# A nanobody against a helix-turn-helix protein from Akkermansia glycaniphila

The starting design is a nanobody that sits against one helix of an *Akkermansia glycaniphila* helix-turn-helix protein and the loop leading into it. Every structure and binding effect described here is computed, not measured.

Target sequence: MEQKRIGLNIIGENLRRIRKSKKWTQTALIAHCQIMGWQLSRESLAKVETGLRRVNDAEVCLFAKVLRCPIDALMEGADEFLLAVARHGPDVS

Starting nanobody: QVQLQESGGGLVQAGGSLRLSCAVSGITSSNYNMYWYRQAPGKQRELVAIIEPSGSTDYADSAKGRFTISRDNTKNTVYLQMDNLKPEDTAVYYCNADVSDTLYWGQGTQVTVSS

Predicted starting complex, target first:
Amino acid sequence: MEQKRIGLNIIGENLRRIRKSKKWTQTALIAHCQIMGWQLSRESLAKVETGLRRVNDAEVCLFAKVLRCPIDALMEGADEFLLAVARHGPDVS
Amino acid sequence: QVQLQESGGGLVQAGGSLRLSCAVSGITSSNYNMYWYRQAPGKQRELVAIIEPSGSTDYADSAKGRFTISRDNTKNTVYLQMDNLKPEDTAVYYCNADVSDTLYWGQGTQVTVSS
């Protein structure tokens, strides 16, 4: 039974797609975060990519810098669920 | 079994140069990221440089303009050229490889920069 969960961020699927297009493992992305001074754990990254963790505006900018992509690439296709993520209702229990 | 072995460390005066090498054995592919880390006494280990299979690189601010990471995929070896060395560069330098999300570490090579 697949639960209908509203994700906690709008960038996770695009982040994973862009990371994979560079042939980076999650560990590789984390190393690039570390070198710029951002101590993001692989566990946190996994949660971001699967929508299980919120992402703030500074983190979106940092991901774009790490991946050397425009911020718009991380936002691609997100319009359909902006309201759901921004004003997330009660979790399904 | 993947193994990493660093070499090229030593004692050098400030302003000098050293070239570190890290040979990777136990894997024939070169399709993985390679890293240099360093750890000074009493400090946390810090990432210094990254090189991707494509040759694309990135550097910590403390290393930019002075350190150059490179790789020779035919020898499965990564290098760190360190120029204009400073006493604060004194540390044990470790190479590290990310092979399919598994991290492999060398045993480290000491770099000591005297003033």

Residues are numbered sequentially along each chain, without an antibody numbering scheme. The binder's Tyr35, Leu47, Ile50 and Asp58 cover a helix face formed by the target's Ala31, His32 and Ile35, while its Glu52 hydrogen-bonds to target Trp24. From the CDR3 loop, Asp98, Asp101 and Leu103 gather around target Thr25 and Thr27, and Asp101 also forms a salt bridge with target Arg42.

Each candidate is made from the best design so far, the incumbent, and is compared with it.

## The helix face and its margins

The first candidate has glycine in place of both Tyr35 and Leu103. Following these edits, the binder is predicted to hold the target less tightly. Tyr35 rests on target Ala31 and Leu103 on target Thr27, whereas the candidate has no reliable pose. Glycine has no side chain, so lost packing is a likely cause, though the two positions cannot be judged separately.

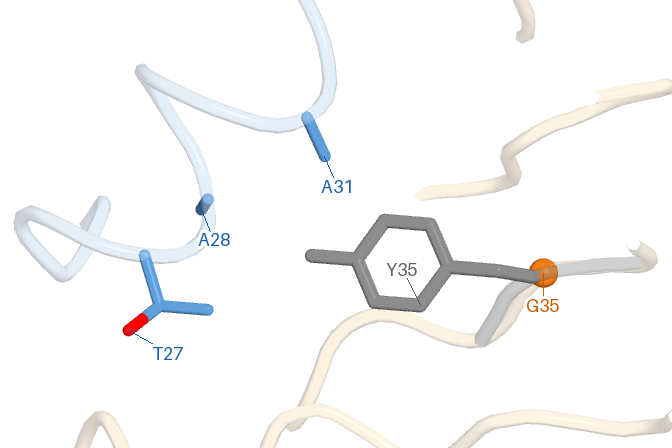
Glycine in place of Tyr35, overlaid on the incumbent's pose near target Thr27, Ala28 and Ala31, with the old side chain gray, the new residue orange and the target blue. Each close-up shows one of several predicted models, with close polar atoms joined by dashes; a bond that most other predictions lack is treated as absent in the text.

If the binder takes on glycine in place of Asp98, its engagement is expected to suffer. The aspartate hydrogen-bonds to target Thr25 and lies against Thr27. Glycine can offer neither side-chain contact, which may be why no convincing complex emerges.

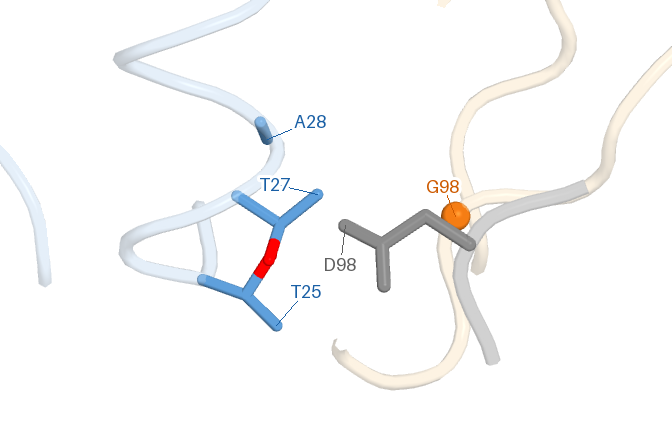
Glycine in place of Asp98, overlaid on the incumbent's pose near target Thr25, Thr27 and Ala28.

With tryptophan in place of Tyr59 and threonine in place of Ser100, predicted binding comes out weaker. The original residues only graze the target, at Ile35 and Thr25 respectively, yet the candidate's placement becomes uncertain. Such slight contacts do not explain the loss.

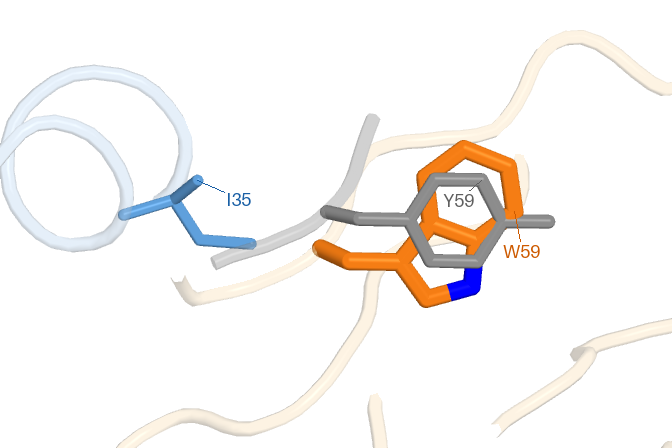
Tryptophan in place of Tyr59, beside target Ile35.

The candidate with isoleucine in place of Asn33 engages the target less strongly in the model. Asn33 just brushes target Ala28, and with isoleucine there is no dependable pose. A branched, nonpolar side chain may fit poorly at a spot that suits a small polar amide.

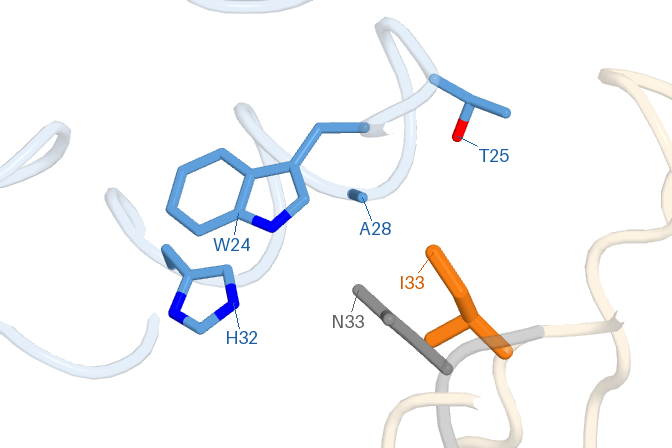
Isoleucine in place of Asn33, with target Trp24, Thr25, Ala28 and His32.

After valine in place of Ile50 and arginine in place of Ser100, predicted affinity is reduced. Ile50 spans target Ala31, His32 and Ile35, while Ser100 hardly reaches Thr25. The candidate finds no settled position. Valine, one carbon shorter, might underfill the helix face, but this pair alone cannot assign the cause.

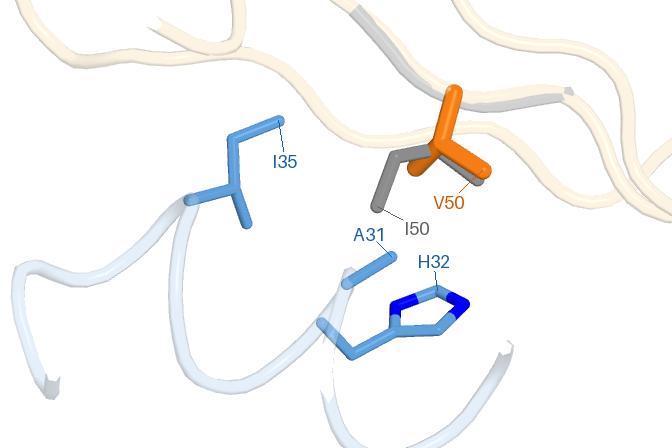
Valine in place of Ile50, overlaid on the incumbent's pose near target Ala31, His32 and Ile35.

Following phenylalanine in place of Tyr35 and alanine in place of Ile50, the binder is expected to bind less tightly. Both original residues press on target Ala31, and the candidate cannot be placed with confidence. One edit removes a hydroxyl and the other most of a hydrophobic side chain, so either could matter.

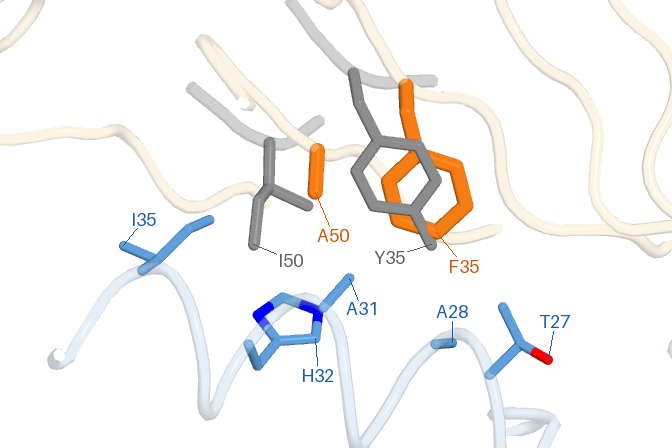
Phenylalanine in place of Tyr35 and alanine in place of Ile50, with target Thr27, Ala28, Ala31, His32 and Ile35.

If the binder takes on arginine in place of Tyr59, its predicted engagement is roughly preserved. Arginine skims target Ile35 just as tyrosine does, suggesting that this position does not need an aromatic ring. The incumbent stays.

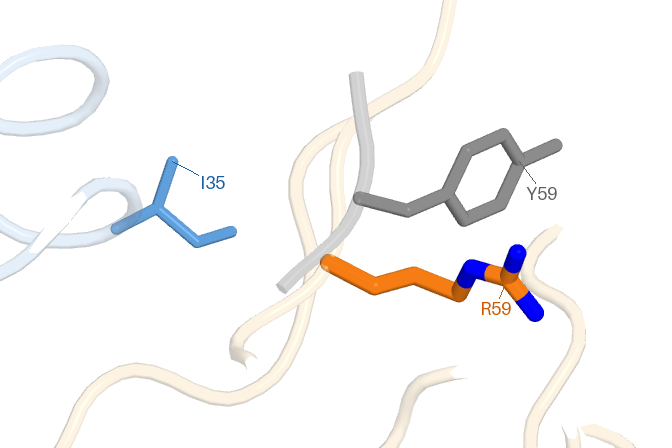
Arginine in place of Tyr59, beside target Ile35.

With arginine in place of Ser100 alone, computed binding comes out about equal to the incumbent's, and the edit is not kept. Both residues make only glancing contact with target Thr25. Since arginine is tolerated here, valine at position 50 becomes the likelier cause of the loss when the two were paired.

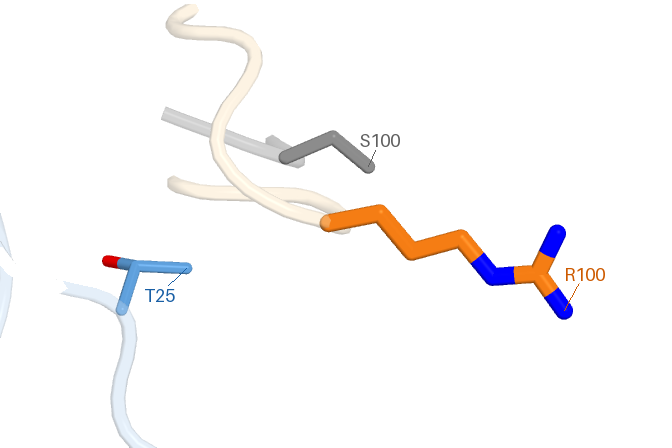
Arginine in place of Ser100, beside target Thr25.

## Ile50 and the CDR3 aspartates

The candidate with isoleucine in place of Asn33 and histidine in place of Ile50 is modelled as engaging the target less strongly. No trustworthy pose remains. Histidine brings a polar ring to a position that covers the nonpolar target residues Ala31 and Ile35, but the edit at 33 is unfavorable by itself, so histidine's share is unknown.

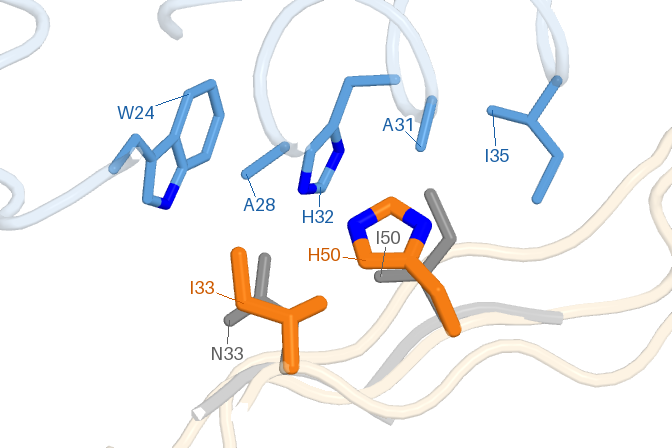
Histidine in place of Ile50 and isoleucine in place of Asn33, overlaid on the incumbent's pose near target Trp24, Ala28, Ala31, His32 and Ile35.

After serine in place of Ile50 and tyrosine in place of Glu52, computed affinity is lower. The incumbent uses these positions to cover the helix and to hydrogen-bond to target Trp24, while the candidate has no clear docking position. Serine offers little hydrophobic surface, and tyrosine swaps a carboxylate for a bulky ring; either may contribute.

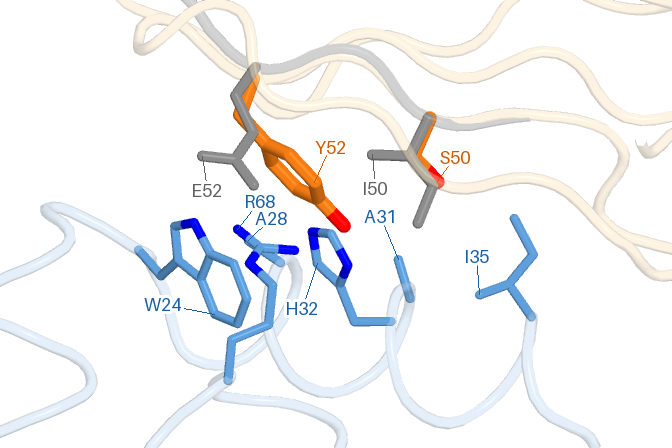
Serine in place of Ile50 and tyrosine in place of Glu52, overlaid on the incumbent's pose near target Trp24, Ala31, His32 and Ile35.

Following serine in place of Ile50 and glutamate in place of Asp101, the binder is predicted to bind less tightly. Asp101 hydrogen-bonds to both the backbone and side chain of target Thr27 and pairs with Arg42. Glutamate keeps the charge but carries it one carbon farther out. With the helix packing also altered and no reliable pose, the cause stays open.

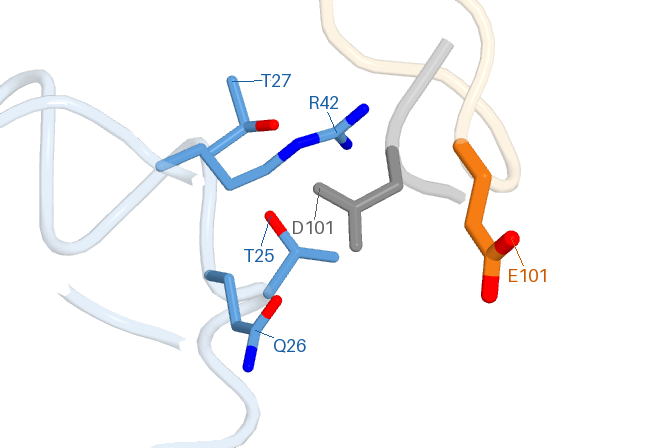
Glutamate in place of Asp101, overlaid on the incumbent's pose near target Thr25, Gln26, Thr27 and Arg42.

If the binder takes on asparagine in place of Asp98, its engagement is expected to be impaired. The candidate lacks a credible pose, although asparagine is nearly the same shape as aspartate. Together with the glycine result, this suggests that the carboxylate itself matters, perhaps as a strong hydrogen-bond acceptor for target Thr25. The starting design is still the incumbent.

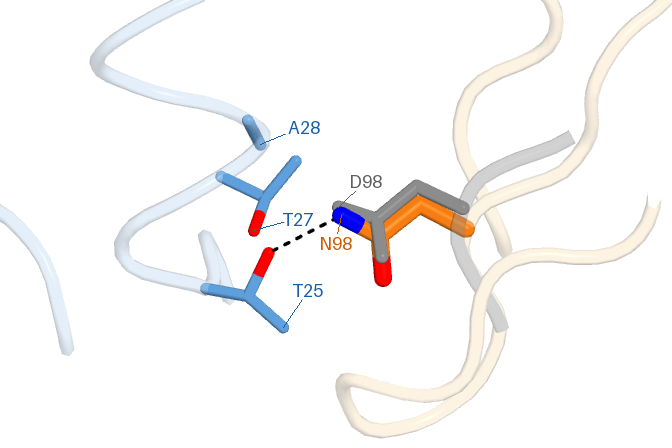
Asparagine in place of Asp98, with target Thr25, Thr27 and Ala28.

## CDR2 and the rim of the interface

With alanine in place of Asp58 and isoleucine in place of Thr102, predicted binding comes out stronger, and both edits pass into a new incumbent. Alanine leans on target Ile35 as aspartate did, while position 102 has no consistent target contact before or after. Removing a charge beside a hydrophobic residue is a plausible benefit, but neither edit is tested alone.

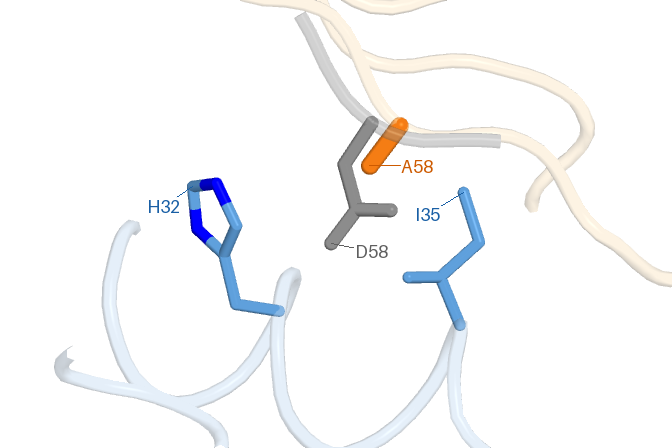
Alanine in place of Asp58, with target His32 and Ile35.

The candidate with threonine in place of Glu52 engages the target far less strongly in the model. In this incumbent, Glu52 lies against target Trp24 and His32 and hydrogen-bonds to His32. With threonine, the pose becomes unreliable. The shorter side chain may fail to reach partners that this particular design depends on.

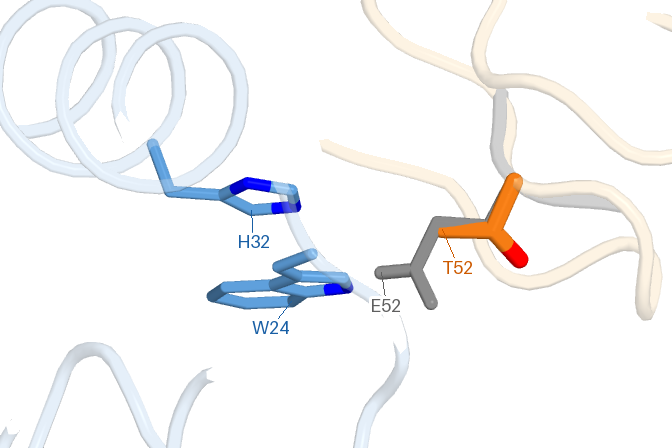
Threonine in place of Glu52, overlaid on the incumbent's pose near target Trp24 and His32.

After serine in place of Pro53, predicted affinity is greatly improved, and this candidate becomes the incumbent. Neither residue keeps contact with the target, but the binder's Asp101 now also packs against target Arg42. Proline restricts the backbone, so serine may let CDR2 relax and the whole binder seat differently. Any such effect would be indirect.

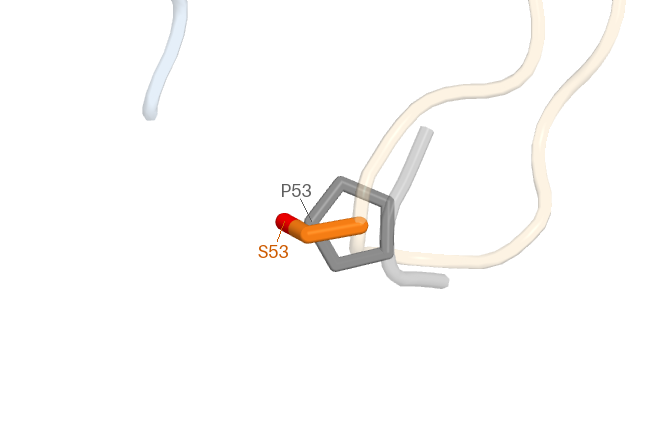
Serine in place of Pro53, with the previous binder overlaid on the new pose and no target residue near enough to draw.

Following aspartate in place of Tyr35 and leucine in place of Ile50, the binder is expected to bind far less tightly. By now Tyr35 covers target Thr27 and Ala31 and hydrogen-bonds to the backbone of Ala28, while Ile50 still spans the helix face. The candidate has no convincing pose. A short, charged residue seems a poor substitute for the ring, and leucine's different branching may also disturb the fit.

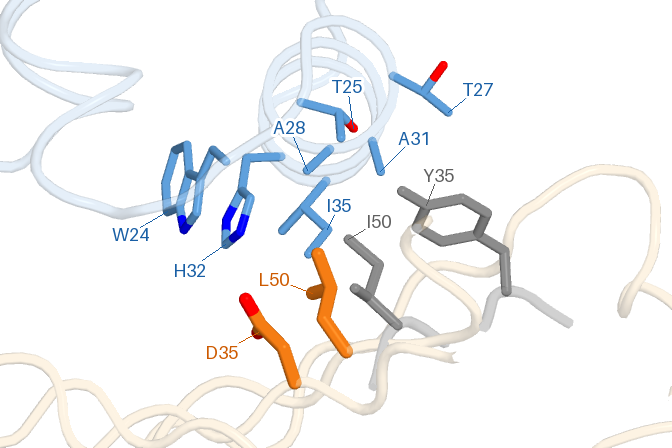
Leucine in place of Ile50 and aspartate in place of Tyr35, with target Thr27, Ala28, Ala31, His32 and Ile35.

If the binder takes on aspartate in place of its Thr28 and glutamate in place of Asp101, its predicted engagement is severely impaired. Position 28 has no lasting target contact either way. Glutamate keeps the hydrogen bonds to target Gln26 and Thr27 and the salt bridge to Arg42, but loses the packing and backbone hydrogen bond with Arg42. Elsewhere, the binder's Ala58 regains packing on target Ile35. The extra carbon may spoil a close fit at Arg42, though the edit at 28 cannot be ruled out.

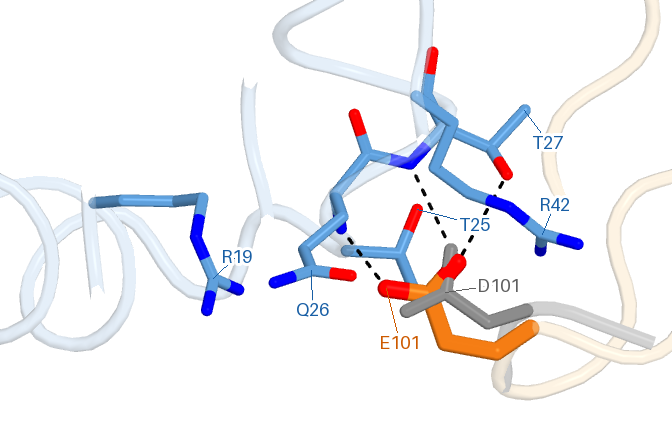
Glutamate in place of Asp101, with target Thr25, Gln26, Thr27 and Arg42.

With threonine in place of Glu52 and isoleucine in place of Tyr59, computed binding comes out stronger, and both edits are kept. Threonine gives up glutamate's hydrogen bonds to target Trp24 and His32 and only brushes them, while isoleucine grazes target Ile35 as tyrosine did. These contacts do not explain the gain. The same threonine edit was strongly unfavorable earlier, so its effect appears to depend on context, perhaps on the neighboring Ser53 or on Ile59.

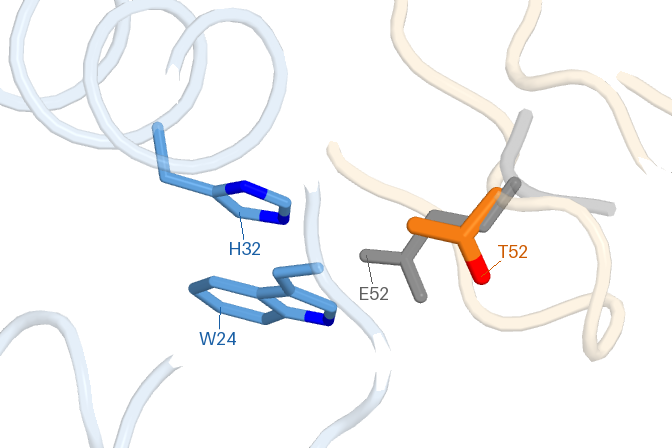
Threonine in place of Glu52, with target Trp24 and His32.

## The whole interface

That candidate is the best design overall, with a confidently modelled interface and far stronger predicted binding than the start. It carries Thr52, Ser53, Ala58, Ile59 and Ile102.

Final nanobody: QVQLQESGGGLVQAGGSLRLSCAVSGITSSNYNMYWYRQAPGKQRELVAIITSSGSTAIADSAKGRFTISRDNTKNTVYLQMDNLKPEDTAVYYCNADVSDILYWGQGTQVTVSS

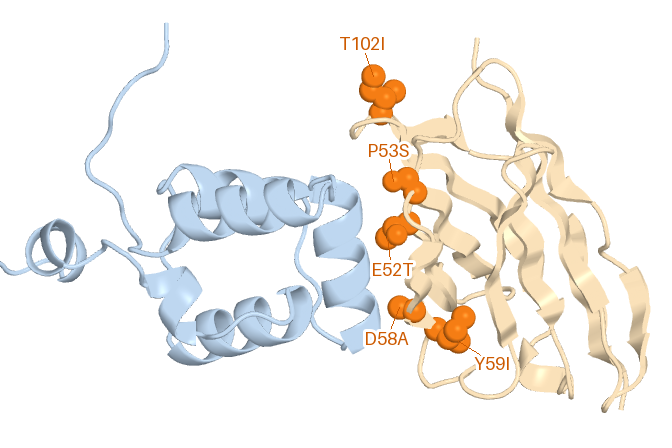
The final complex, with the target pale blue, the binder pale orange and the side chains that differ from the start as orange spheres.

The predictions favor hydrophobic cover for the target's Ala31, His32 and Ile35, supplied by the binder's Ile50 with help from Leu47 and Tyr35. Tyr35 also hydrogen-bonds to the backbone of target Ala28, and Leu103 packs on target Thr27. Every candidate that changes Tyr35, Ile50 or Leu103 fares worse, although always with a second edit present.

Around the start of the helix, the predictions favor short polar side chains. The binder's Asn33 and Asp98 both hydrogen-bond to target Thr25 in the final model, and Asp101 ties together target Gln26, Thr27 and Arg42. They argue against isoleucine at 33, against losing the carboxylate at 98 and, less certainly, against lengthening it at 101.

Binder positions 59 and 100 appear more tolerant, each accepting arginine. In CDR2, the predictions favor serine over proline at 53 and, without isolating it, alanine at 58. Threonine at 52 is favored only alongside Ser53 and Ile59, so avoid treating it as an edit that transfers on its own.